An exposed β-strand edge poses an awkward chemical problem: its backbone amides and carbonyls are well served by water, and a binder that covers them has to replace the hydrogen bonds it displaces. On the target studied here, an Immunity protein 35 domain-containing protein from Pseudonocardiaceae, such an edge lay beside a short helix and loops, in a surface mixing tyrosines, asparagines and arginines. The binder was a 75-residue minibinder. All structures and binding outcomes here came from computation, and none was measured.

Target sequence: MNTQDRVRRLVDENDLSERAAALVVSQSPRLFAIVIEHEDGNAPEIAGWGIALAEDAHMVSANGRSYYALAEAENALNYVRSAPGVTQHFVWVA

Starting design: MSFEDFMEVLEEFRRRLERLGGSLRVVVHVEIGGKRIVNVEVELDKDAALGTLESEEELEEQVEILRRVIEKAEQ

Structure prediction before any mutation:
């Protein structure tokens, strides 16, 4: 293997890495969280973390023990606890 | 809530979910030592949920969530 072949392989590997990065950027999901706020002044808490894709969404509960495949990201609000004195928020991660 | 109460409520929810075109499946694992782990799978309106529950508090929370989901879909 000569020096030109080595240079060509290094350039090809860099091109593949750049193409992989570009693909990820172009198709990356949007990250969201479901936040529970308490009217009684207790600190807010995260109920779950999710990703929104082009046609669906997925969420895991904050304790990692529940998993949701959702028709759309806002459906995540249906799968968190509700009680008097708490408010659930759907929050995009900027 | 007790495990027995939970199973009775989920049987009712299973029938209601089936009328809505969804499904509910419950699998109970008992580990050596007696620990009970409950897996609940729900499908409704293109959503699918899988929960793993170990405590009476988690059982109660699951029932509250499912009741709300089912009631909303029945409206």
């Amino acid at each position: 293997m000569n020096t030109q072949d080595r240079v060509r392989r290094l350039v090809d590997e860099n091109d593949l890495s750049e193409r992989a990065a570009a693909l990820v950027v172009s198709q990356s999901p949007r990250l969201f969280a479901i936040v529970i706020e308490h009217e009684d002044g207790n600190a807010p808490e995260i109920a779950g973390w999710g990703i929104a894709l082009a046609e669906d969404a997925h969420m895991v509960s904050a304790n990692g023990r529940s998993y949701y495949a959702l028709a759309e990201a806002e459906n995540a609000l249906n799968y968190v606890r509700s009680a008097p004195g708490v408010t659930q928020h759907f929050v995009w991660v900027a | 809530m007790s495990f027995e109460d939970f199973m009775e409520v989920l049987e009712e929810f299973r029938r209601r979910l089936e009328r809505l075109g969804g499904s509910l499946r419950v699998v109970v694992h008992v580990e050596i030592g007696g620990k009970r782990i409950v897996n609940v799978e729900v499908e409704l309106d293109k959503d699918a949920a899988l929960g793993t529950l170990e405590s009476e508090e988690e059982l109660e929370e699951q029932v509250e969530i499912l009741r709300r989901v089912i009631e909303k879909a029945e409206q």

In the starting model, the binder's third strand paired with the target's edge, Ala48 opposite target Ala69 and Leu50 opposite target Tyr67. Its second helix lay across target residues 77 to 82. Each trial was made from the best variant so far, called the working design, and compared with it.

## Trial 1: positions 46 and 50

Lys46Arg + Leu50Ile made predicted binding stronger, and the pair entered the working design. In the loop before the binder's third strand, Lys46 had only grazed target Ala69, Leu70 and Ala71. Arg46 rested against Ala71 and hydrogen-bonded to the backbone of target Glu55, a role suited to its long reach and guanidinium donors. Ile50 kept the main-chain pairing with target Tyr67. Elsewhere, binder Ala49 lost contact with target Tyr79, and binder Glu54 lost its salt bridge to target Arg65. The arginine seemed the likelier source of the gain, although this trial did not separate the mutations.

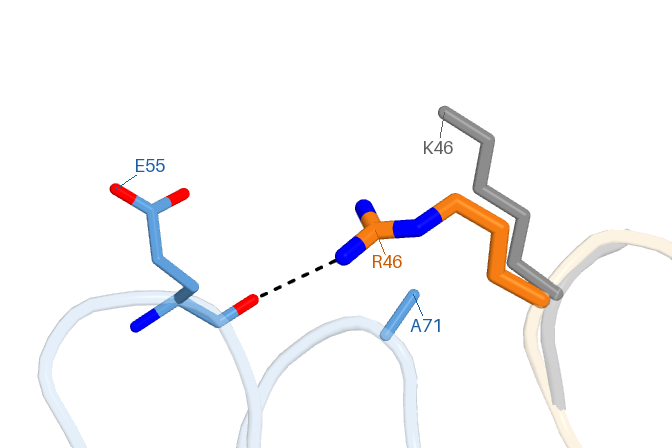
Lys46Arg beside target Glu55 and Ala71, with the old side chain in gray, the new one in orange and the target's residues in blue. Dashes in these pictures mark polar contacts in a single prediction; the description keeps to bonds found in a majority of the models.

## Trial 2: position 68

With Arg68Lys, the modelled interaction was essentially unchanged, so the working design kept arginine. From the binder's second helix, Arg68 had hydrogen-bonded to the backbone of target Leu77, Asn78 and Val80 and touched Ser82. Lysine preserved the bonds to Leu77 and Val80 and lay against Asn78. At target Arg65, the salt bridge from binder Glu54 returned, while packing by binder Thr52 lapsed. Either cation apparently suited the carbonyls at the end of the target's helix.

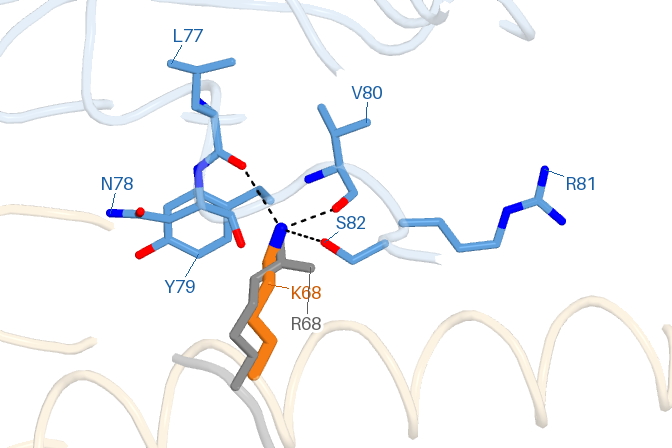
Arg68Lys with target residues Leu77 through Ser82.

## Trial 3: positions 50 and 51

Ile50Lys + Gly51Pro gave far weaker predicted binding and was set aside. Binder Ile50 had paired with target Tyr67, and Gly51, in the following loop, had skimmed target Arg65 and Ser66. The variant could not be placed reliably, leaving no new contacts to interpret. A charge on the pairing strand, a stiffened loop or the combination could have been responsible.

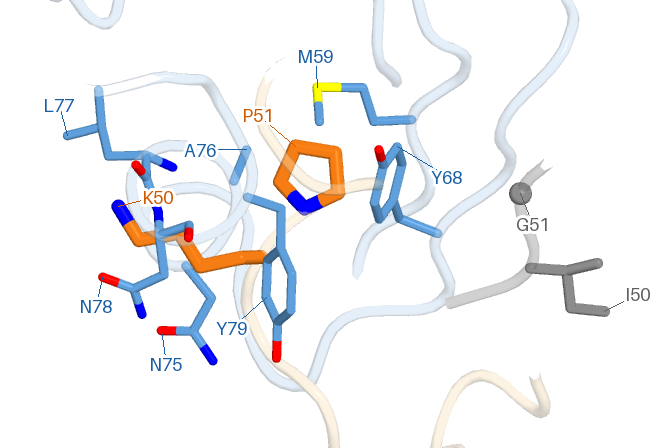
Ile50Lys + Gly51Pro laid onto the earlier design's pose, with target residues including Met59, Tyr68, Asn75 and Tyr79.

## Trial 4: positions 47 and 72

After Asp47Leu + Lys72Ile, the modelled interaction got far weaker, and neither mutation was kept. Asp47, on the binder's third strand, had nestled against target Leu70, Asn75 and Tyr79, hydrogen-bonding to Asn75, Tyr79 and the backbone of Ala71. Lys72, on the binder's helix, had bonded to target Asn78. No dependable pose emerged. Neither leucine nor isoleucine can form side-chain hydrogen bonds, so the loss of polar anchoring was a plausible cause, with each position's share unknown.

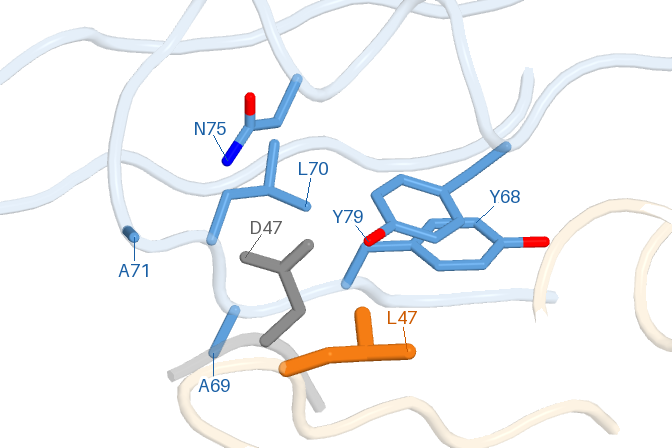
Asp47Leu among target Tyr68, Ala69, Leu70, Ala71, Asn75 and Tyr79.

## Trial 5: position 46

Arg46Met alone left predicted binding far weaker, and arginine stayed. The model found no trustworthy placement for this variant. Methionine is long and flexible, but it has no charge and cannot donate the hydrogen bond that binder Arg46 made to the backbone of target Glu55. Length and possible packing against target Ala71 appeared insufficient without the polar tip.

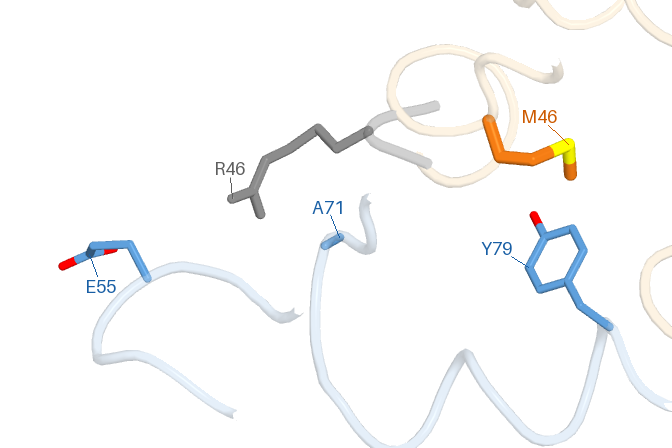
Arg46Met superimposed on the earlier design's pose, near target Glu55, Ala71 and Tyr79.

## Trial 6: positions 45 and 46

Asp45Asn + Arg46Lys weakened the modelled interaction and was not carried forward. Binder Asp45 had made no lasting contact, and Asn45 merely brushed target Ala71. Lys46 lost the bond to target Glu55 and made only glancing contact with target Ala69 through Ala71. Binder Glu54 regained its salt bridge to target Arg65, while binder Thr52 stopped packing there. Although the mutation at 45 may have contributed, the result suggested that positive charge alone did not replace arginine.

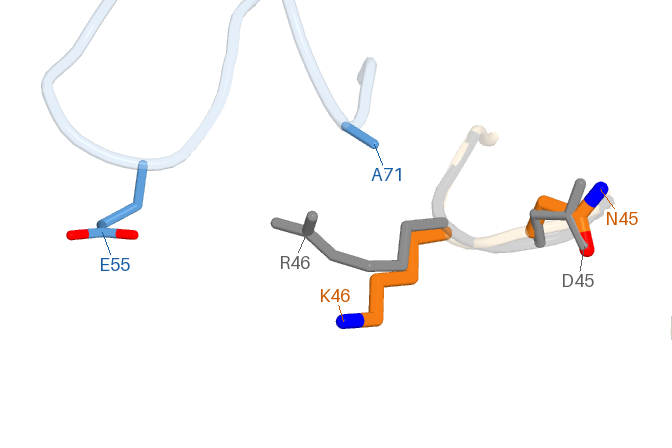
Asp45Asn + Arg46Lys next to target Glu55 and Ala71.

## Trial 7: position 48

Ala48Val produced stronger predicted binding and joined the working design. Like alanine, the valine met the target through a main-chain hydrogen bond with Ala69. The differences lay elsewhere: binder Ala49 again touched target Tyr79, and binder Glu54 recovered its salt bridge to target Arg65, though binder Thr52 lost its packing on that arginine. Because β-branched residues favor an extended backbone, valine may have helped by steadying the pairing strand.

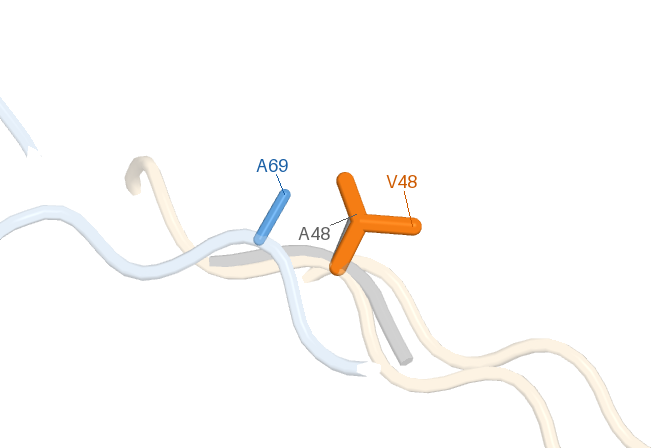
Ala48Val opposite target Ala69.

## Trial 8: positions 50 and 51

With Ile50Leu + Gly51Pro, the modelled interaction got stronger, and both mutations were carried forward. Binder Leu50 retained the backbone bond to target Tyr67 and also packed against that residue. Pro51 lightly touched target Ser66 and Tyr68. Next to it, binder Thr52 exchanged its main-chain pairing with target Arg65 for a new arrangement of hydrogen bonds to Arg65 and Ser66, and settled against Arg65.

Proline may have held the loop in a useful shape, but its effect could not be separated from leucine's. Its presence here pointed to Lys50 as the likelier problem in trial 3, although that variant had also lacked Val48.

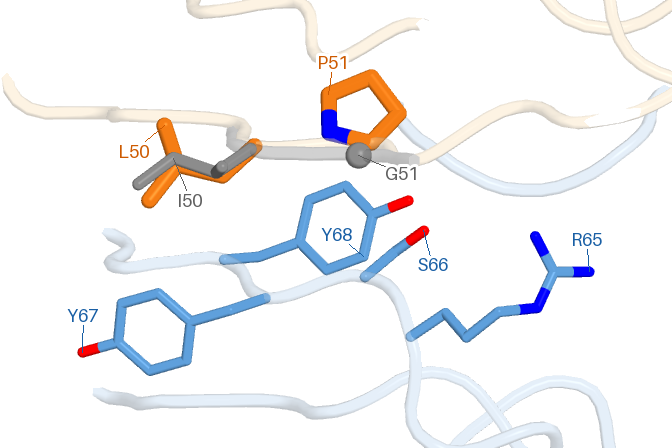
Ile50Leu + Gly51Pro along target Arg65, Ser66, Tyr67 and Tyr68.

## Trial 9: positions 58 and 72

Glu58Arg + Lys72Phe made predicted binding much weaker, leaving the working design as it was. On the binder's helix, Glu58 had formed a salt bridge with target Arg65, whereas Arg58 put a positive charge beside it. Phe72 packed against target Asn78, which Lys72 had by then scarcely reached. Binder Thr52 lost a backbone hydrogen bond to Arg65, and binder Ile65 came away from target Val80 and Arg81. Charge repulsion was the simplest explanation, though the bulky phenylalanine might also have disturbed the helix's seating.

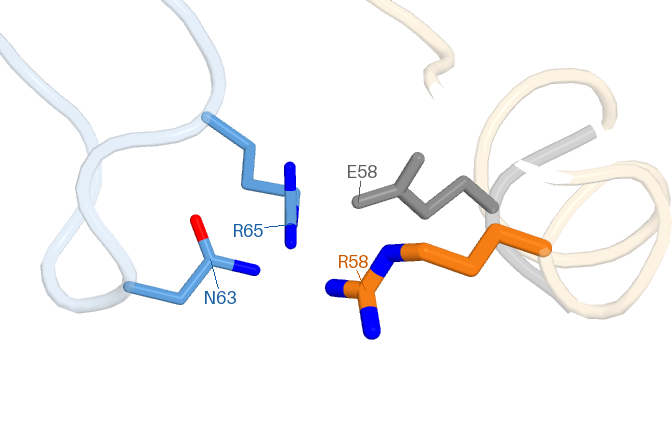
Glu58Arg near target Asn63 and Arg65, with the old binder laid onto the new pose.

## Trial 10: positions 54 and 61

For Glu54Asp + Glu61Ala, predicted binding stayed about level, and the pair was not adopted. The shorter Asp54 in the binder's loop still formed a salt bridge with target Arg65, and Ala61 on the helix still touched target Arg81. Binder Thr52 lost a backbone hydrogen bond to Arg65. The mutations were probably tolerated because the acid at 54 survived and Glu61 had offered only packing.

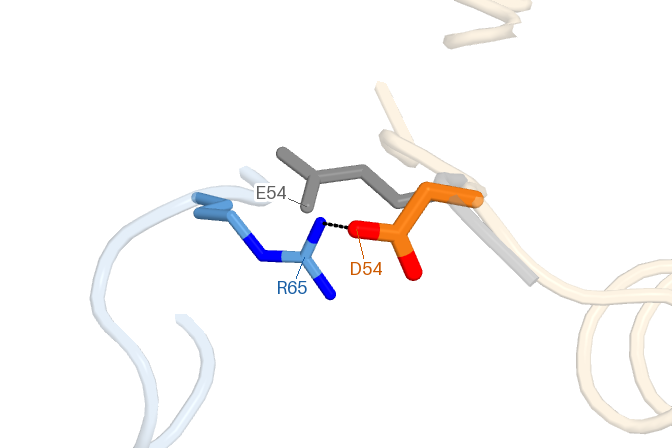
Glu54Asp beside target Arg65.

## Trial 11: positions 46 and 50

Arg46Met + Leu50Ala left the modelled interaction far weaker and was discarded. Binder Met46 made no bond to target Glu55 and only skirted target Ala69 through Ala71. Ala50 preserved the backbone pairing with target Tyr67 but gave up leucine's packing. Since Arg46Met had been very costly on its own, the drop could not establish how much the leucine mattered.

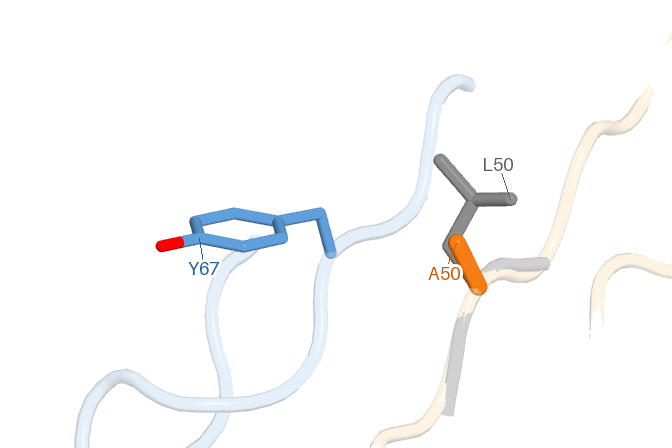
Leu50Ala opposite target Tyr67.

## Trial 12: position 65

Under Ile65Asp, predicted binding was weaker, so isoleucine remained. From the binder's helix, Ile65 had lain against target Tyr79, Val80 and Arg81. Aspartate still touched Tyr79 and Val80, and it added hydrogen bonds to target Ser82 and to the backbone of Arg81 and Ser82. Those bonds presumably failed to repay the cost of stripping water from a carboxylate and removing a hydrophobic side chain.

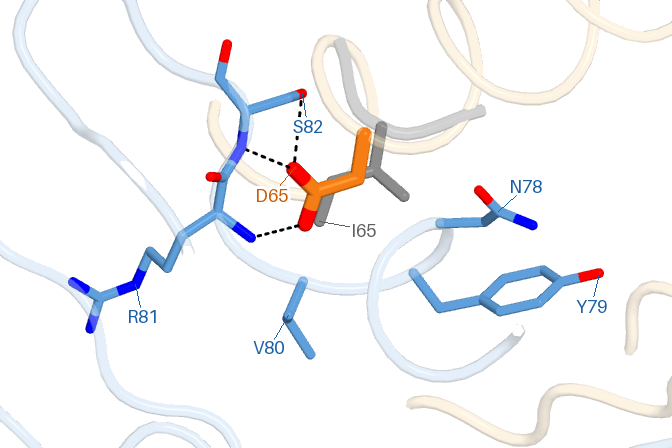
Ile65Asp with target residues Asn78 through Ser82.

## Trial 13: positions 46 and 69

Arg46Ile + Val69Met greatly weakened predicted binding, and both were dropped. Binder Ile46 kept contact with target Ala71 but could not bond to target Glu55. On the binder's helix, Val69 had touched target Asn78 and Tyr79, whereas Met69 touched only Tyr79. Neighboring Arg68 lost its bonds to the backbone of target Asn78 and Val80. Losses in both the loop and the helix may have added together.

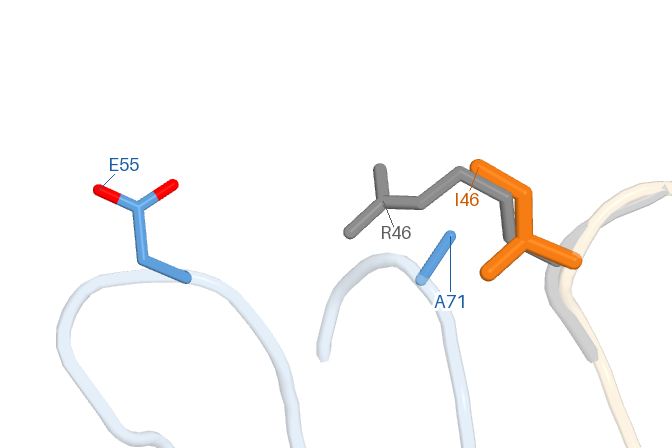
Arg46Ile near target Glu55 and Ala71.

## Trial 14: position 46

With Arg46Val, the modelled interaction got weaker, and the working design again kept arginine. Valine packed against target Ala71, and the only contact lost was the hydrogen bond to the backbone of target Glu55, which supported the inference that this bond mattered. The contacts did not clearly explain why valine cost less than methionine had in an earlier background.

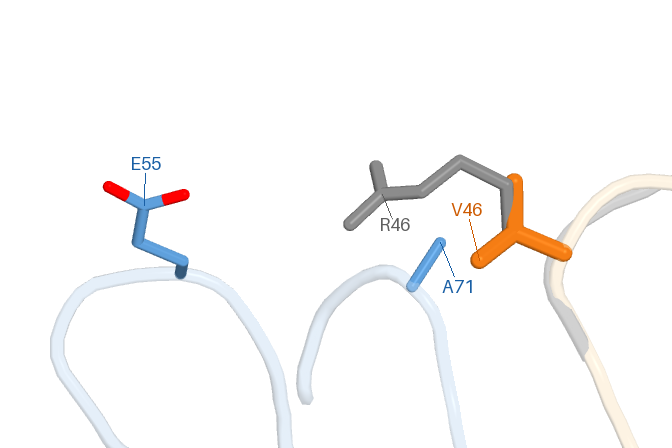
Arg46Val with target Glu55 and Ala71.

## Trial 15: position 69

Val69Glu resulted in weaker predicted binding and was not retained. Binder Glu69 stayed against target Asn78 but lost Tyr79, suggesting that a compact nonpolar group suited the aromatic ring better than an acid. The bond from binder Arg46 to target Glu55 also disappeared, for no evident reason, and may have contributed.

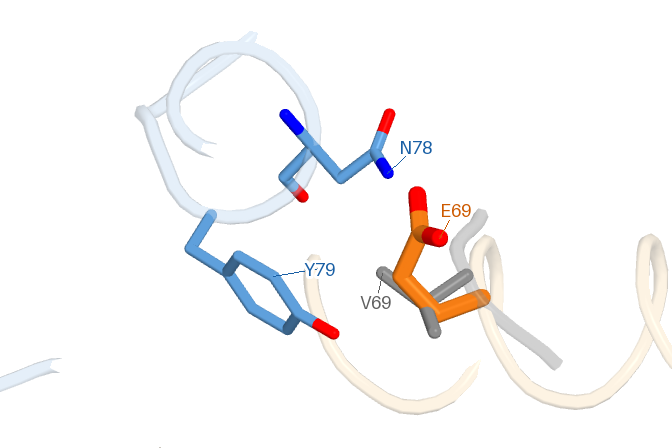
Val69Glu beside target Asn78 and Tyr79.

## Trial 16: positions 47 and 58

Asp47Leu + Glu58Tyr made the modelled interaction far weaker, and the working design stood. The variant had no reliable pose. It lacked both the binder carboxylate that had bonded to target Ala71, Asn75 and Tyr79 and the one that had paired with target Arg65. Both trials containing Asp47Leu fared very poorly, which implicated that mutation, although it was never tested alone.

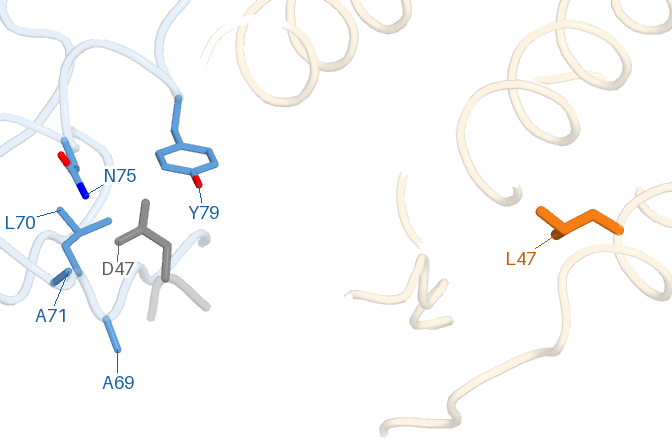
Asp47Leu laid onto the earlier design's pose, among target Ala69, Leu70, Ala71, Asn75 and Tyr79.

## The final design

The best design overall was the one from trial 8. It differed from the start by Lys46Arg + Ala48Val + Gly51Pro, position 50 having returned to leucine. Its predicted binding was far stronger than the starting design's, and its interface was modelled with confidence.

Final sequence: MSFEDFMEVLEEFRRRLERLGGSLRVVVHVEIGGKRIVNVEVELDRDVALPTLESEEELEEQVEILRRVIEKAEQ

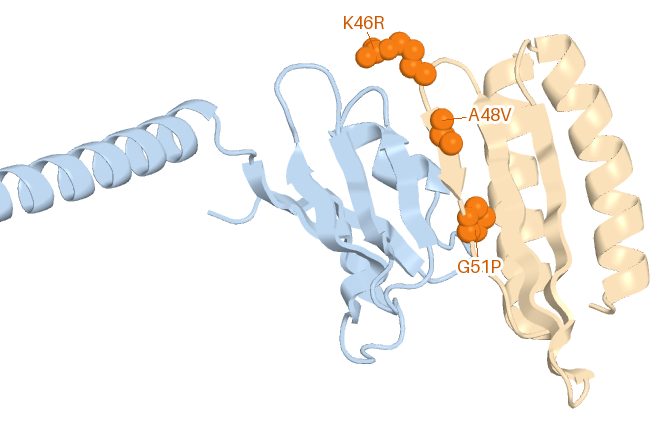
The whole final complex, with the target in pale blue, the binder in pale orange and the side chains that differ from the start as orange spheres.

## What this target wanted from a binder

The predictions favored a binder strand paired with target Tyr67 and Ala69, carrying valine at 48 and a sizeable aliphatic residue at 50, with leucine followed by Pro51 the best combination tried. At the strand's entrance, they favored arginine at 46 to reach the backbone of target Glu55. On less direct evidence, they also favored aspartate at 47 to bond with target Ala71, Asn75 and Tyr79.

Beyond the strand, the preferred designs placed acids at binder positions 54 and 58 around target Arg65, nonpolar Ile65 and Val69 against target Tyr79, and a cation at 68 facing the target's backbone carbonyls. Lysine at 68 was tolerated, as was aspartate at 54 together with alanine at 61. The predictions argued against replacing Arg46 or putting acids at binder positions 65 and 69, even where new hydrogen bonds formed. Evidence from paired mutations also counselled against leucine at 47, lysine at 50 and a positive charge at 58.